How can a small protein suit a surface that is greasy in one place and charged right beside it? This site on a CENP-V/GFA domain-containing protein presents a helix rich in alanine and valine, a group of aromatic side chains, and a polar edge with acidic residues and exposed backbone. A partner has to trade water for contacts across these different chemistries.

The target sequence is: MAAADKSLSGGCLCGAVRFAAVPEKLEMDVCHCGMCRKWSGGTFMAVPCTGVTVVDDTALGVYPSSDWGERVFCKTCGSSLFWRLRGGDGHVAVSMQSFDDLSSFTFTEEIFIDEKPALYVFAGERTRKTGAQVVAEFAAKQAG

The starting design, a minibinder of 66 residues, is: SKFAKKIKNKKLRRAYERVERLGKRLKKKYGFPRYPLMRSMIQDLAKDGNISGLEEIAELFEERLQ

Here is the predicted structure of the unmutated complex.
């Protein structure tokens, strides 16, 4: 069962935010872009999901990090939880660290590697893409 | 665009504007359901000051439009 067909649960540090999310695959990407690093305080370890349902959204904070993207966090404890399009299509990058059970995920890709500080590396071998490569691949898939 | 006008560095702004124009042409020529996501990625590169990344994207987009 390579792709997840089922909801996985998670939440923020303090418990005020609880969610269920449906991963596209049981895989984790790391994004090294400057915004992800500043927002997460490290790297953004993301699981692409087709949908997220939040139990009680009153504790959610939303920061419009670009003209049409937003970063979602817990207003009570500060946990960085999701990146999503404003008015989007349901696709959401969910913090891997926020899931209750982390054991299913495999670390398969690093993106925006050209923006990673030289101070550190993740051990092991995996696909690494520059920001331009990510954009070009995304554009290629749209153009058929 | 409004985003481009916020960019003070002339070289960075020109690189971003070139990518923006080329991206809109790709959208018109091929249709582009996830264009807002691509635009967010490009804007993130600009916010990080990544001129060489923007220039690389512009070259790849030009090749695609040939």
């Amino acid at each position: 069962m390579a792709a997840a067909d089922k909801s996985l649960s998670g939440g923020c540090l303090c418990g005020a935010v609880r969610f269920a999310a449906v991963p596209e695959k049981l895989e984790m990407d790391v994004c090294h872009c400057g915004m992800c690093r500043k927002w997460s305080g490290g790297t953004f370890m993301a699981v692409p999901c087709t949908g997220v349902t939040v139990v009680d959204d009153t504790a959610l904070g939303v920061y419009p990090s670009s003209d049409w993207g937003e970063r979602v966090f817990c207003k009570t404890c500060g946990s960085s939880l999701f990146w999503r399009l404003r008015g989007g299509d349901g696709h959401v990058a969910v913090s891997m660290q926020s899931f209750d059970d982390l054991s299913s995920f495999t670390f398969t890709e690093e993106i925006f590697i050209d923006e990673k500080p030289a101070l550190y590396v993740f051990a092991g071998e995996r696909t690494r893409k520059t920001g331009a490569q990510v954009v070009a691949e995304f554009a290629a898939k749209q153009a058929g | 665009s409004k985003f481009a006008k916020k960019i003070k560095n002339k070289k960075l702004r020109r690189a971003y504007e070139r990518v923006e124009r080329l991206g809109k042409r790709l959208k018109k020529k091929y249709g582009f359901p996830r264009y807002p996501l691509m635009r967010s990625m490009i804007q993130d590169l600009a916010k990080d000051g990544n001129i060489s990344g923007l220039e690389e994207i512009a070259e790849l987009f030009e090749e695609r439009l040939q």

Every structure and every effect on binding here is computed, a judgment drawn from how a prediction rates the interface rather than from measurement. Each variant is made from the current lead and compared with it, beginning with the starting design. Substitutions are always in the binder.

Is the R64M variant worse at binding than the starting design? No, it is predicted to be far better. In helix 4, the arginine rests against target A140 and hydrogen-bonds to its backbone. Methionine lies against target A139 instead, and binder F32 gains contact with target A143. A flexible, uncharged side chain plausibly suits this alanine-rich stretch better than a charged one. The R64M variant becomes the current lead.

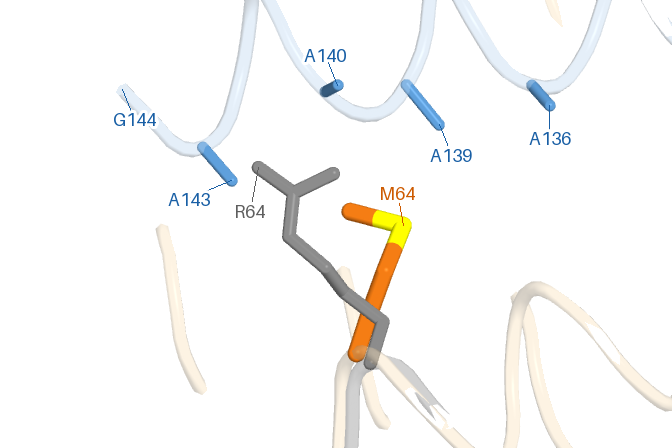
R64M is shown with the old side chain in gray, the new one in orange, and target residues A136, A139, A140, A143 and G144 in blue. These views use one predicted model apiece and draw its polar contacts as dashes; the discussion ignores those that don't recur across predictions.

Is binding lower or higher after F32R? Much lower, by prediction. The phenylalanine sits in the loop before helix 3, against target A139, Q142 and A143. With arginine there, the binder cannot be placed reliably, so there are no new contacts to interpret. A charge may be a poor replacement for a nonpolar ring on this patch. The lead keeps F32.

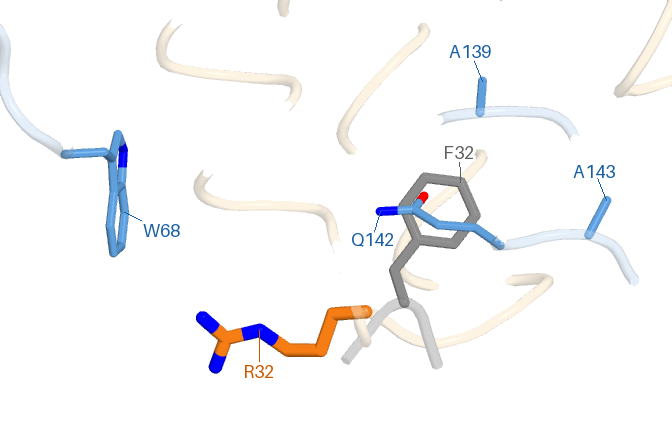
F32R is shown with target W68, A139, Q142 and A143.

If L45K were adopted, would it be worth keeping? No, predicted binding declines sharply. This helix 3 leucine touches target F112 and G131. Lysine keeps G131 and forms salt bridges with target D114 and E115, but leaves F112, while binder D48 loses its hydrogen bond to the backbone of target G34. The ion pairs apparently cannot repay the lost packing and the cost of stripping water from a charge.

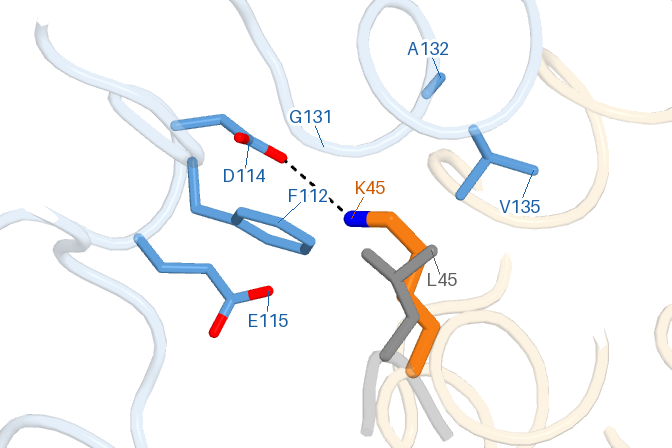
L45K is shown with target F112, D114, E115 and G131.

Should R34Y be avoided? Yes, modelled binding drops. The loop arginine forms a salt bridge with target D89 and lies along target H91, F138 and Q142. Tyrosine retains F138 and Q142 and reaches target K141, but gives up D89, H91 and a backbone hydrogen bond to Q142. Those polar links seem the likeliest cost, even though binder D44 gains a salt bridge with target R71.

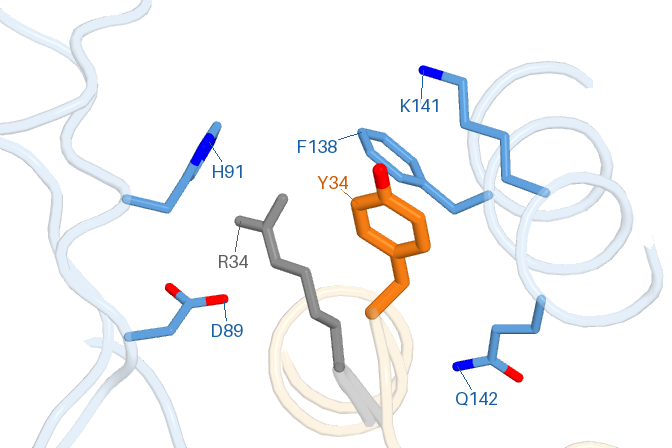
R34Y appears beside target D89, H91, F138, K141 and Q142.

Does M41V weaken or strengthen the binder's grip? It weakens it, according to the prediction. From helix 3, methionine reaches target V135 and F138, whereas valine touches V135 and target F112. Binder F32 and F61 also lose contacts with the target helix. A short, branched side chain probably fills this space less well, and valine is generally less comfortable in a helix. M41 stays.

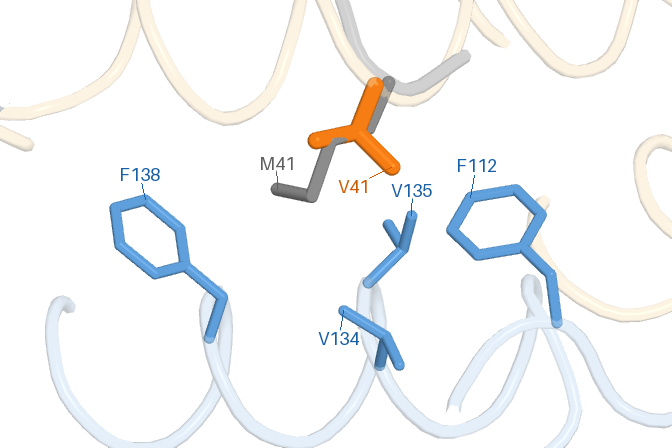
M41V is drawn among target F112, V134, V135 and F138.

Does N50E confer improved recognition of the target? No, computed recognition worsens greatly. In the loop after helix 3, asparagine hydrogen-bonds to target D114 and E115. Glutamate loses those bonds and places a negative charge near D114. An amide can donate hydrogen bonds to acids and a carboxylate cannot, so attraction has probably given way to repulsion.

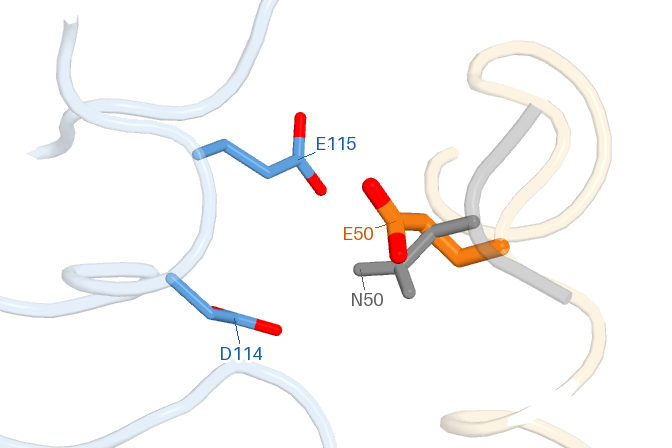
N50E is shown with target D114 and E115.

Is the S40R variant worse at binding than the current lead? Yes, it is predicted to be far worse. The small serine in helix 3 hydrogen-bonds to target S66. Arginine exchanges that bond for contact with target W68 and W83. Although arginine often sits well against aromatic rings, its bulk and charge may be hard to accommodate here. The lead retains serine.

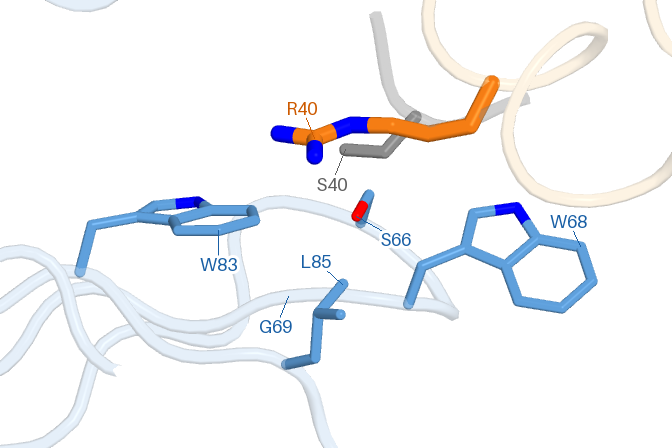
S40R appears with target S66, W68, G69, W83 and L85.

Is binding lower or higher after D48V? Far lower in the prediction. Near the end of helix 3, aspartate hydrogen-bonds to the backbone of target G34 and M35, despite lying against the similarly charged target E115. Valine keeps only a contact with G34. It removes the possible repulsion, but seems to offer nothing in place of the hydrogen bonds and the E115 packing.

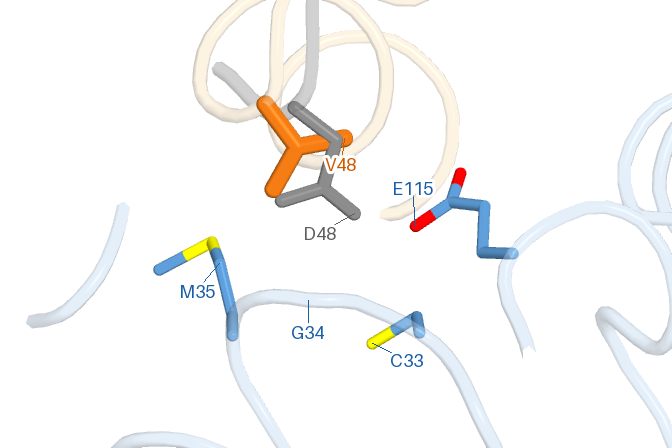
D48V is drawn beside target C33, G34, M35 and E115.

If L45S, D48L and E56S were adopted together, would they be worth keeping? No, expected binding declines steeply. In the lead, binder L45 touches target F112 and G131, binder D48 bonds to the target backbone, and binder E56 in helix 4 rests on target A132. The variant yields no trustworthy arrangement of the complex. Removing nonpolar bulk and polar bonds together may be too much, but the blame cannot be divided among the substitutions.

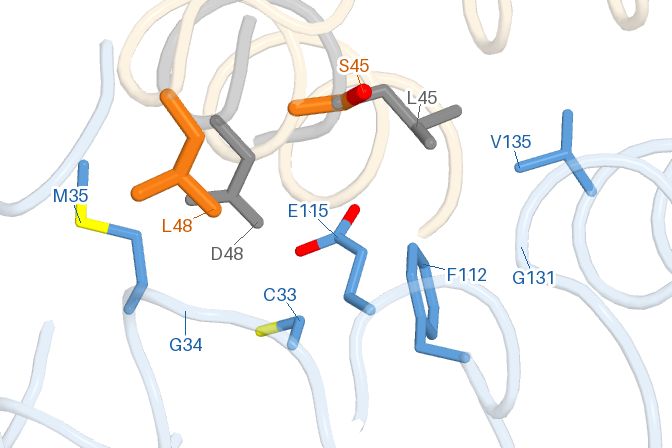
D48L and L45S are shown with target G34, M35, F112, E115 and G131.

Should the combination of R34K, I42L and D48M be avoided? Yes, predicted binding drops a long way. Lysine preserves the contacts with target F138 and Q142 but loses target D89 and H91. In helix 3, leucine only grazes target V135, where isoleucine sits snugly. Methionine touches target G34 without the aspartate's hydrogen bonds. Any of these losses could contribute, and none of the substitutions is carried forward.

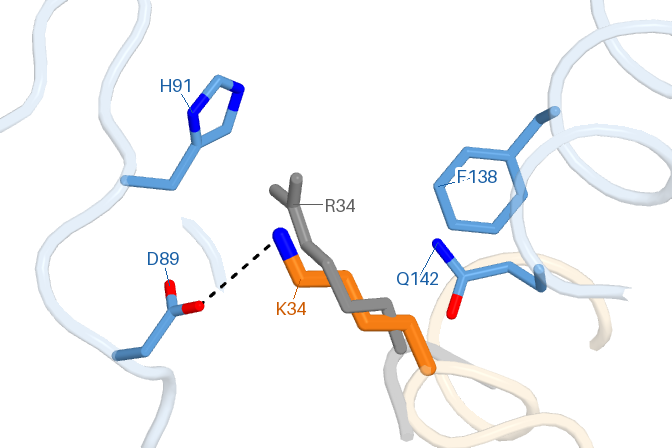
R34K is shown with target D89, H91, F138 and Q142.

Do F32W, I42F and I57V together weaken or strengthen the grip? They weaken the modelled grip considerably. Tryptophan stays on target A139 and Q142 and bonds to the Q142 backbone, but loses target A143, while binder P33 parts from Q142. Phenylalanine at 42 scarcely reaches target V135. Valine at 57, in helix 4, meets target A132 and V135 just as isoleucine does. All remain hydrophobic, which suggests a problem of shape without showing where it lies.

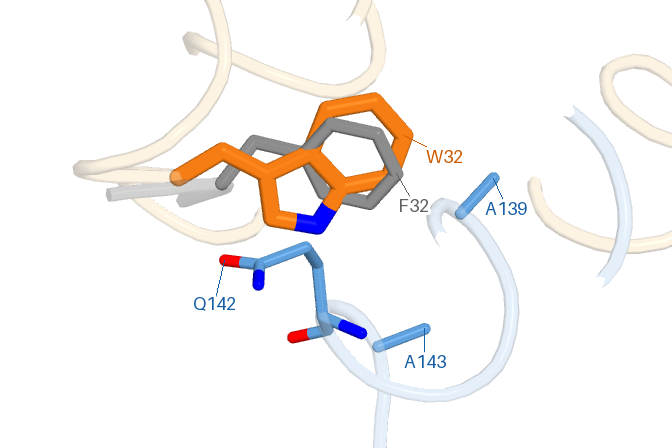
F32W appears beside target A139, Q142 and A143.

Does I57L confer improved recognition? Yes, predicted recognition improves. Leucine keeps the isoleucine's contacts with target A132 and V135 and adds target A136. Along helix 4, binder E56 gains a hydrogen bond to target T130, and binder L60 and M64 reach target A132 and A140 respectively, although binder I42 in helix 3 leaves V135. Moving the side chain's branch point seems to let the helices settle together better. I57L joins R64M in the current lead.

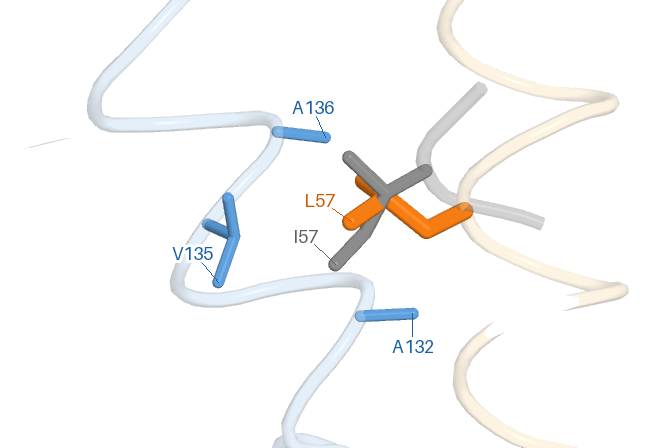
I57L is drawn with target A132, V135 and A136.

Is the variant with F32L, R39M and L45M worse at binding than the current lead? No, it is computed to be far better. Leucine at 32 keeps target Q142 and A143 while giving up target A139. At 39 in helix 3, an arginine that only brushes target D67 becomes a methionine lying on target W68. Methionine at 45 preserves the contacts with target F112 and G131. Binder P36 and S40 also gain target L85 and W83 respectively. Better coverage of the aromatic patch is a reasonable explanation, but the credit belongs to the set, and all three enter the current lead.

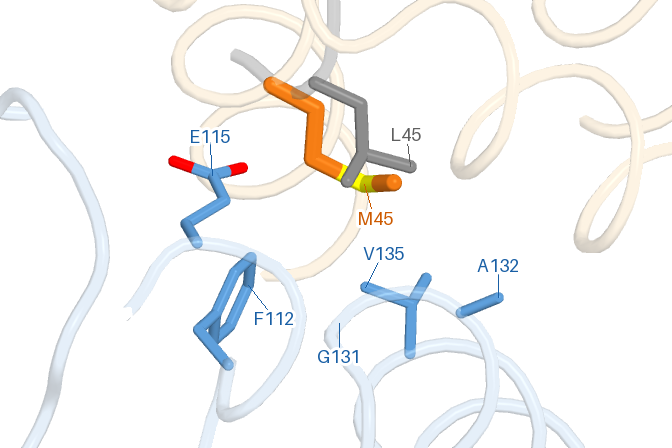
L45M is shown among target F112, E115, G131, A132 and V135.

Is binding lower or higher after F61Y? Lower, as modelled. At this helix 4 position, either ring only skims target V135, A136 and A139. Elsewhere, binder M38 and M41 gain contacts, while binder L32 loses target A143 and binder R34 loses target F138. These mixed shifts do not clearly explain the decline, though the added hydroxyl may be unwelcome in nonpolar surroundings. F61 stays.

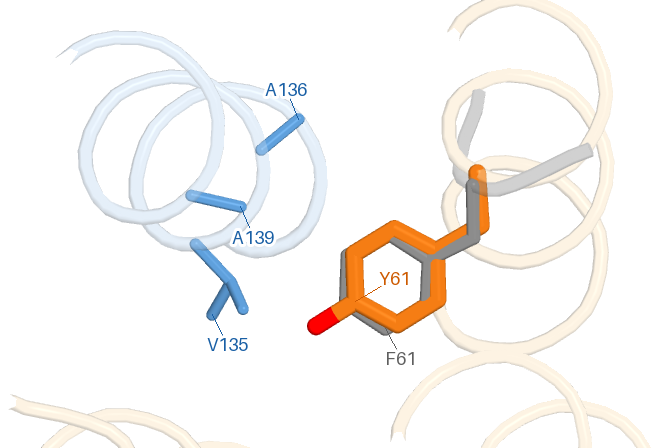
F61Y appears with target V135, A136 and A139.

If D48N were adopted, would it be worth keeping? No, predicted binding declines with it. Asparagine replaces the like-charge encounter with target E115 by a hydrogen bond and still bonds to the backbone of target M35, but loses the bond to target G34. A carboxylate may be the better partner for this stretch of backbone, although the contacts alone do not settle why the trade is unfavorable.

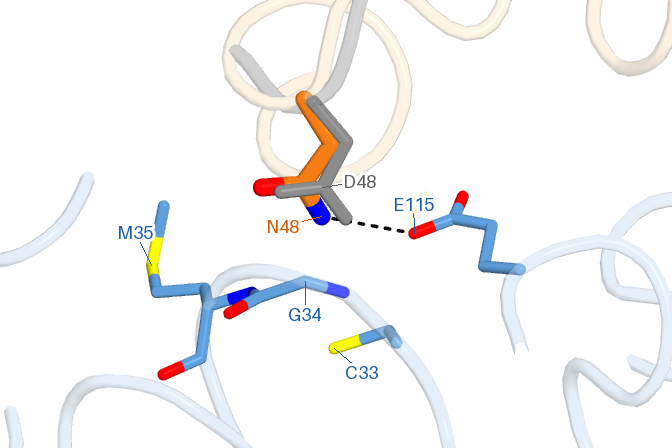
D48N is shown with target C33, G34, M35 and E115.

Should D48Y be avoided? Not necessarily, since its computed effect is about neutral. Tyrosine gives up the backbone hydrogen bonds to target G34 and M35, yet lies against G34 and target E115 without a negative charge and hydrogen-bonds to target R37. It appears to compensate through a different set of interactions, so the aspartate's bonds are replaceable. With no clear gain, the lead keeps D48.

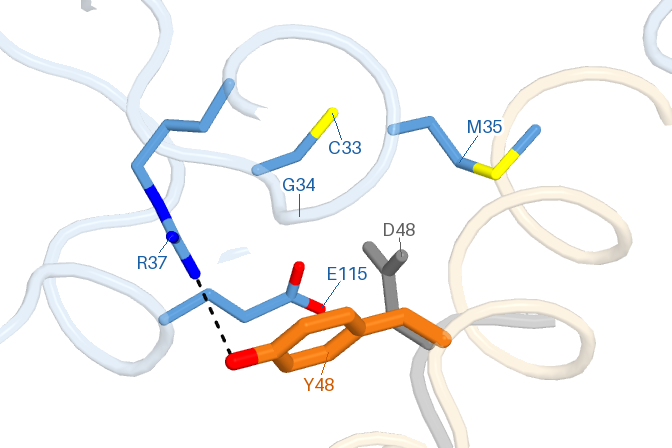
D48Y is drawn with target C33, G34, M35, R37 and E115.

Does Y30F weaken or strengthen the grip? Neither, as the predicted grip is essentially unchanged. From helix 2, both rings rest on target A143. That suggests the ring supplies the contact and the hydroxyl adds little. The lead retains Y30.

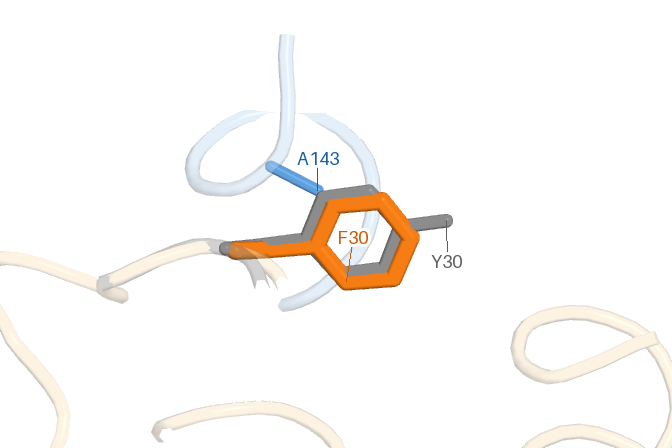
Y30F is shown beside target A143.

Does L37F confer improved recognition of the target? No, modelled recognition is about the same. Leucine and phenylalanine both reach from helix 3 to target W83, L85 and F138, so this hydrophobic cluster seems to have room for either. Binder S40 loses its hydrogen bond to target S66 without an evident net cost, which hints that the trouble with S40R goes beyond that bond. L37 stays.

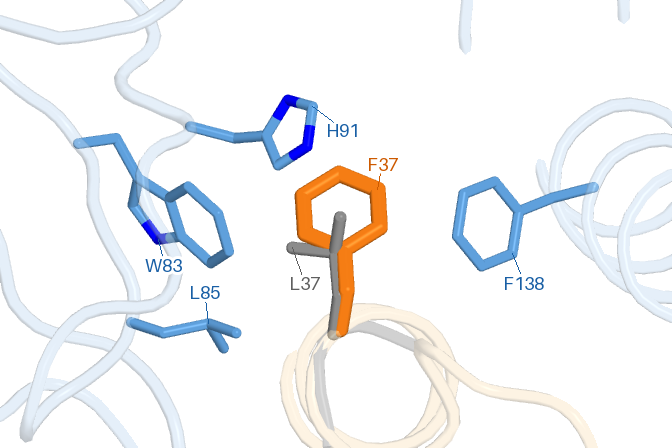
L37F appears among target W83, L85, H91 and F138.

The best design of the series carries F32L, R39M, L45M, I57L and R64M. It is predicted to bind far better than the starting design, with a confidently modelled interface.

Its sequence is: SKFAKKIKNKKLRRAYERVERLGKRLKKKYGLPRYPLMMSMIQDMAKDGNISGLEELAELFEEMLQ

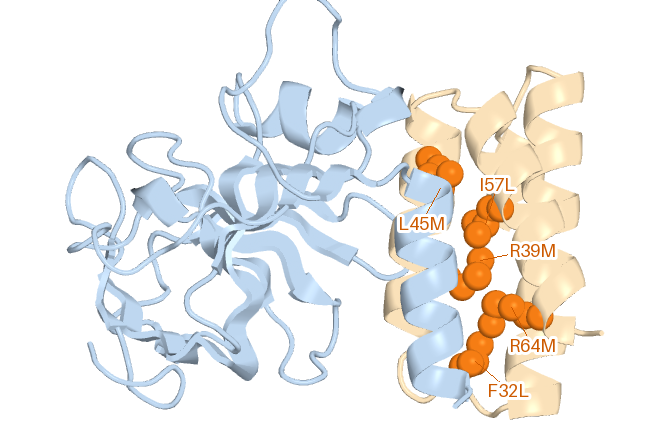
The whole final complex is shown with the target in pale blue, the binder in pale orange, and the side chains that differ from the start as orange spheres.

What, then, does this target want from a binder? The predictions favor well-fitted nonpolar side chains along the target helix from G131 to A143: leucine at binder position 57, methionine at 64, and methionine over valine at 41. They also favor covering target W68, W83 and L85, with leucine or phenylalanine at binder position 37 and a small serine over arginine at 40. Binder L32, M39 and M45 are favored as a group, their separate contributions unknown, and either tyrosine or phenylalanine serves at 30.

Around that core, the predictions favor specific polar partners: binder R34 for target D89, binder N50 for target D114 and E115, and binder D48 for the backbone of target G34 and M35. Tyrosine is a comparable alternative at 48, while valine and asparagine fall short. The predictions argue against arginine at binder position 32, lysine at 45, an acid at 50 and an added hydroxyl at 61. Nor do they reward hydrophobicity or salt bridges for their own sake, since each side chain apparently has to match both the shape and the chemistry of the patch it faces.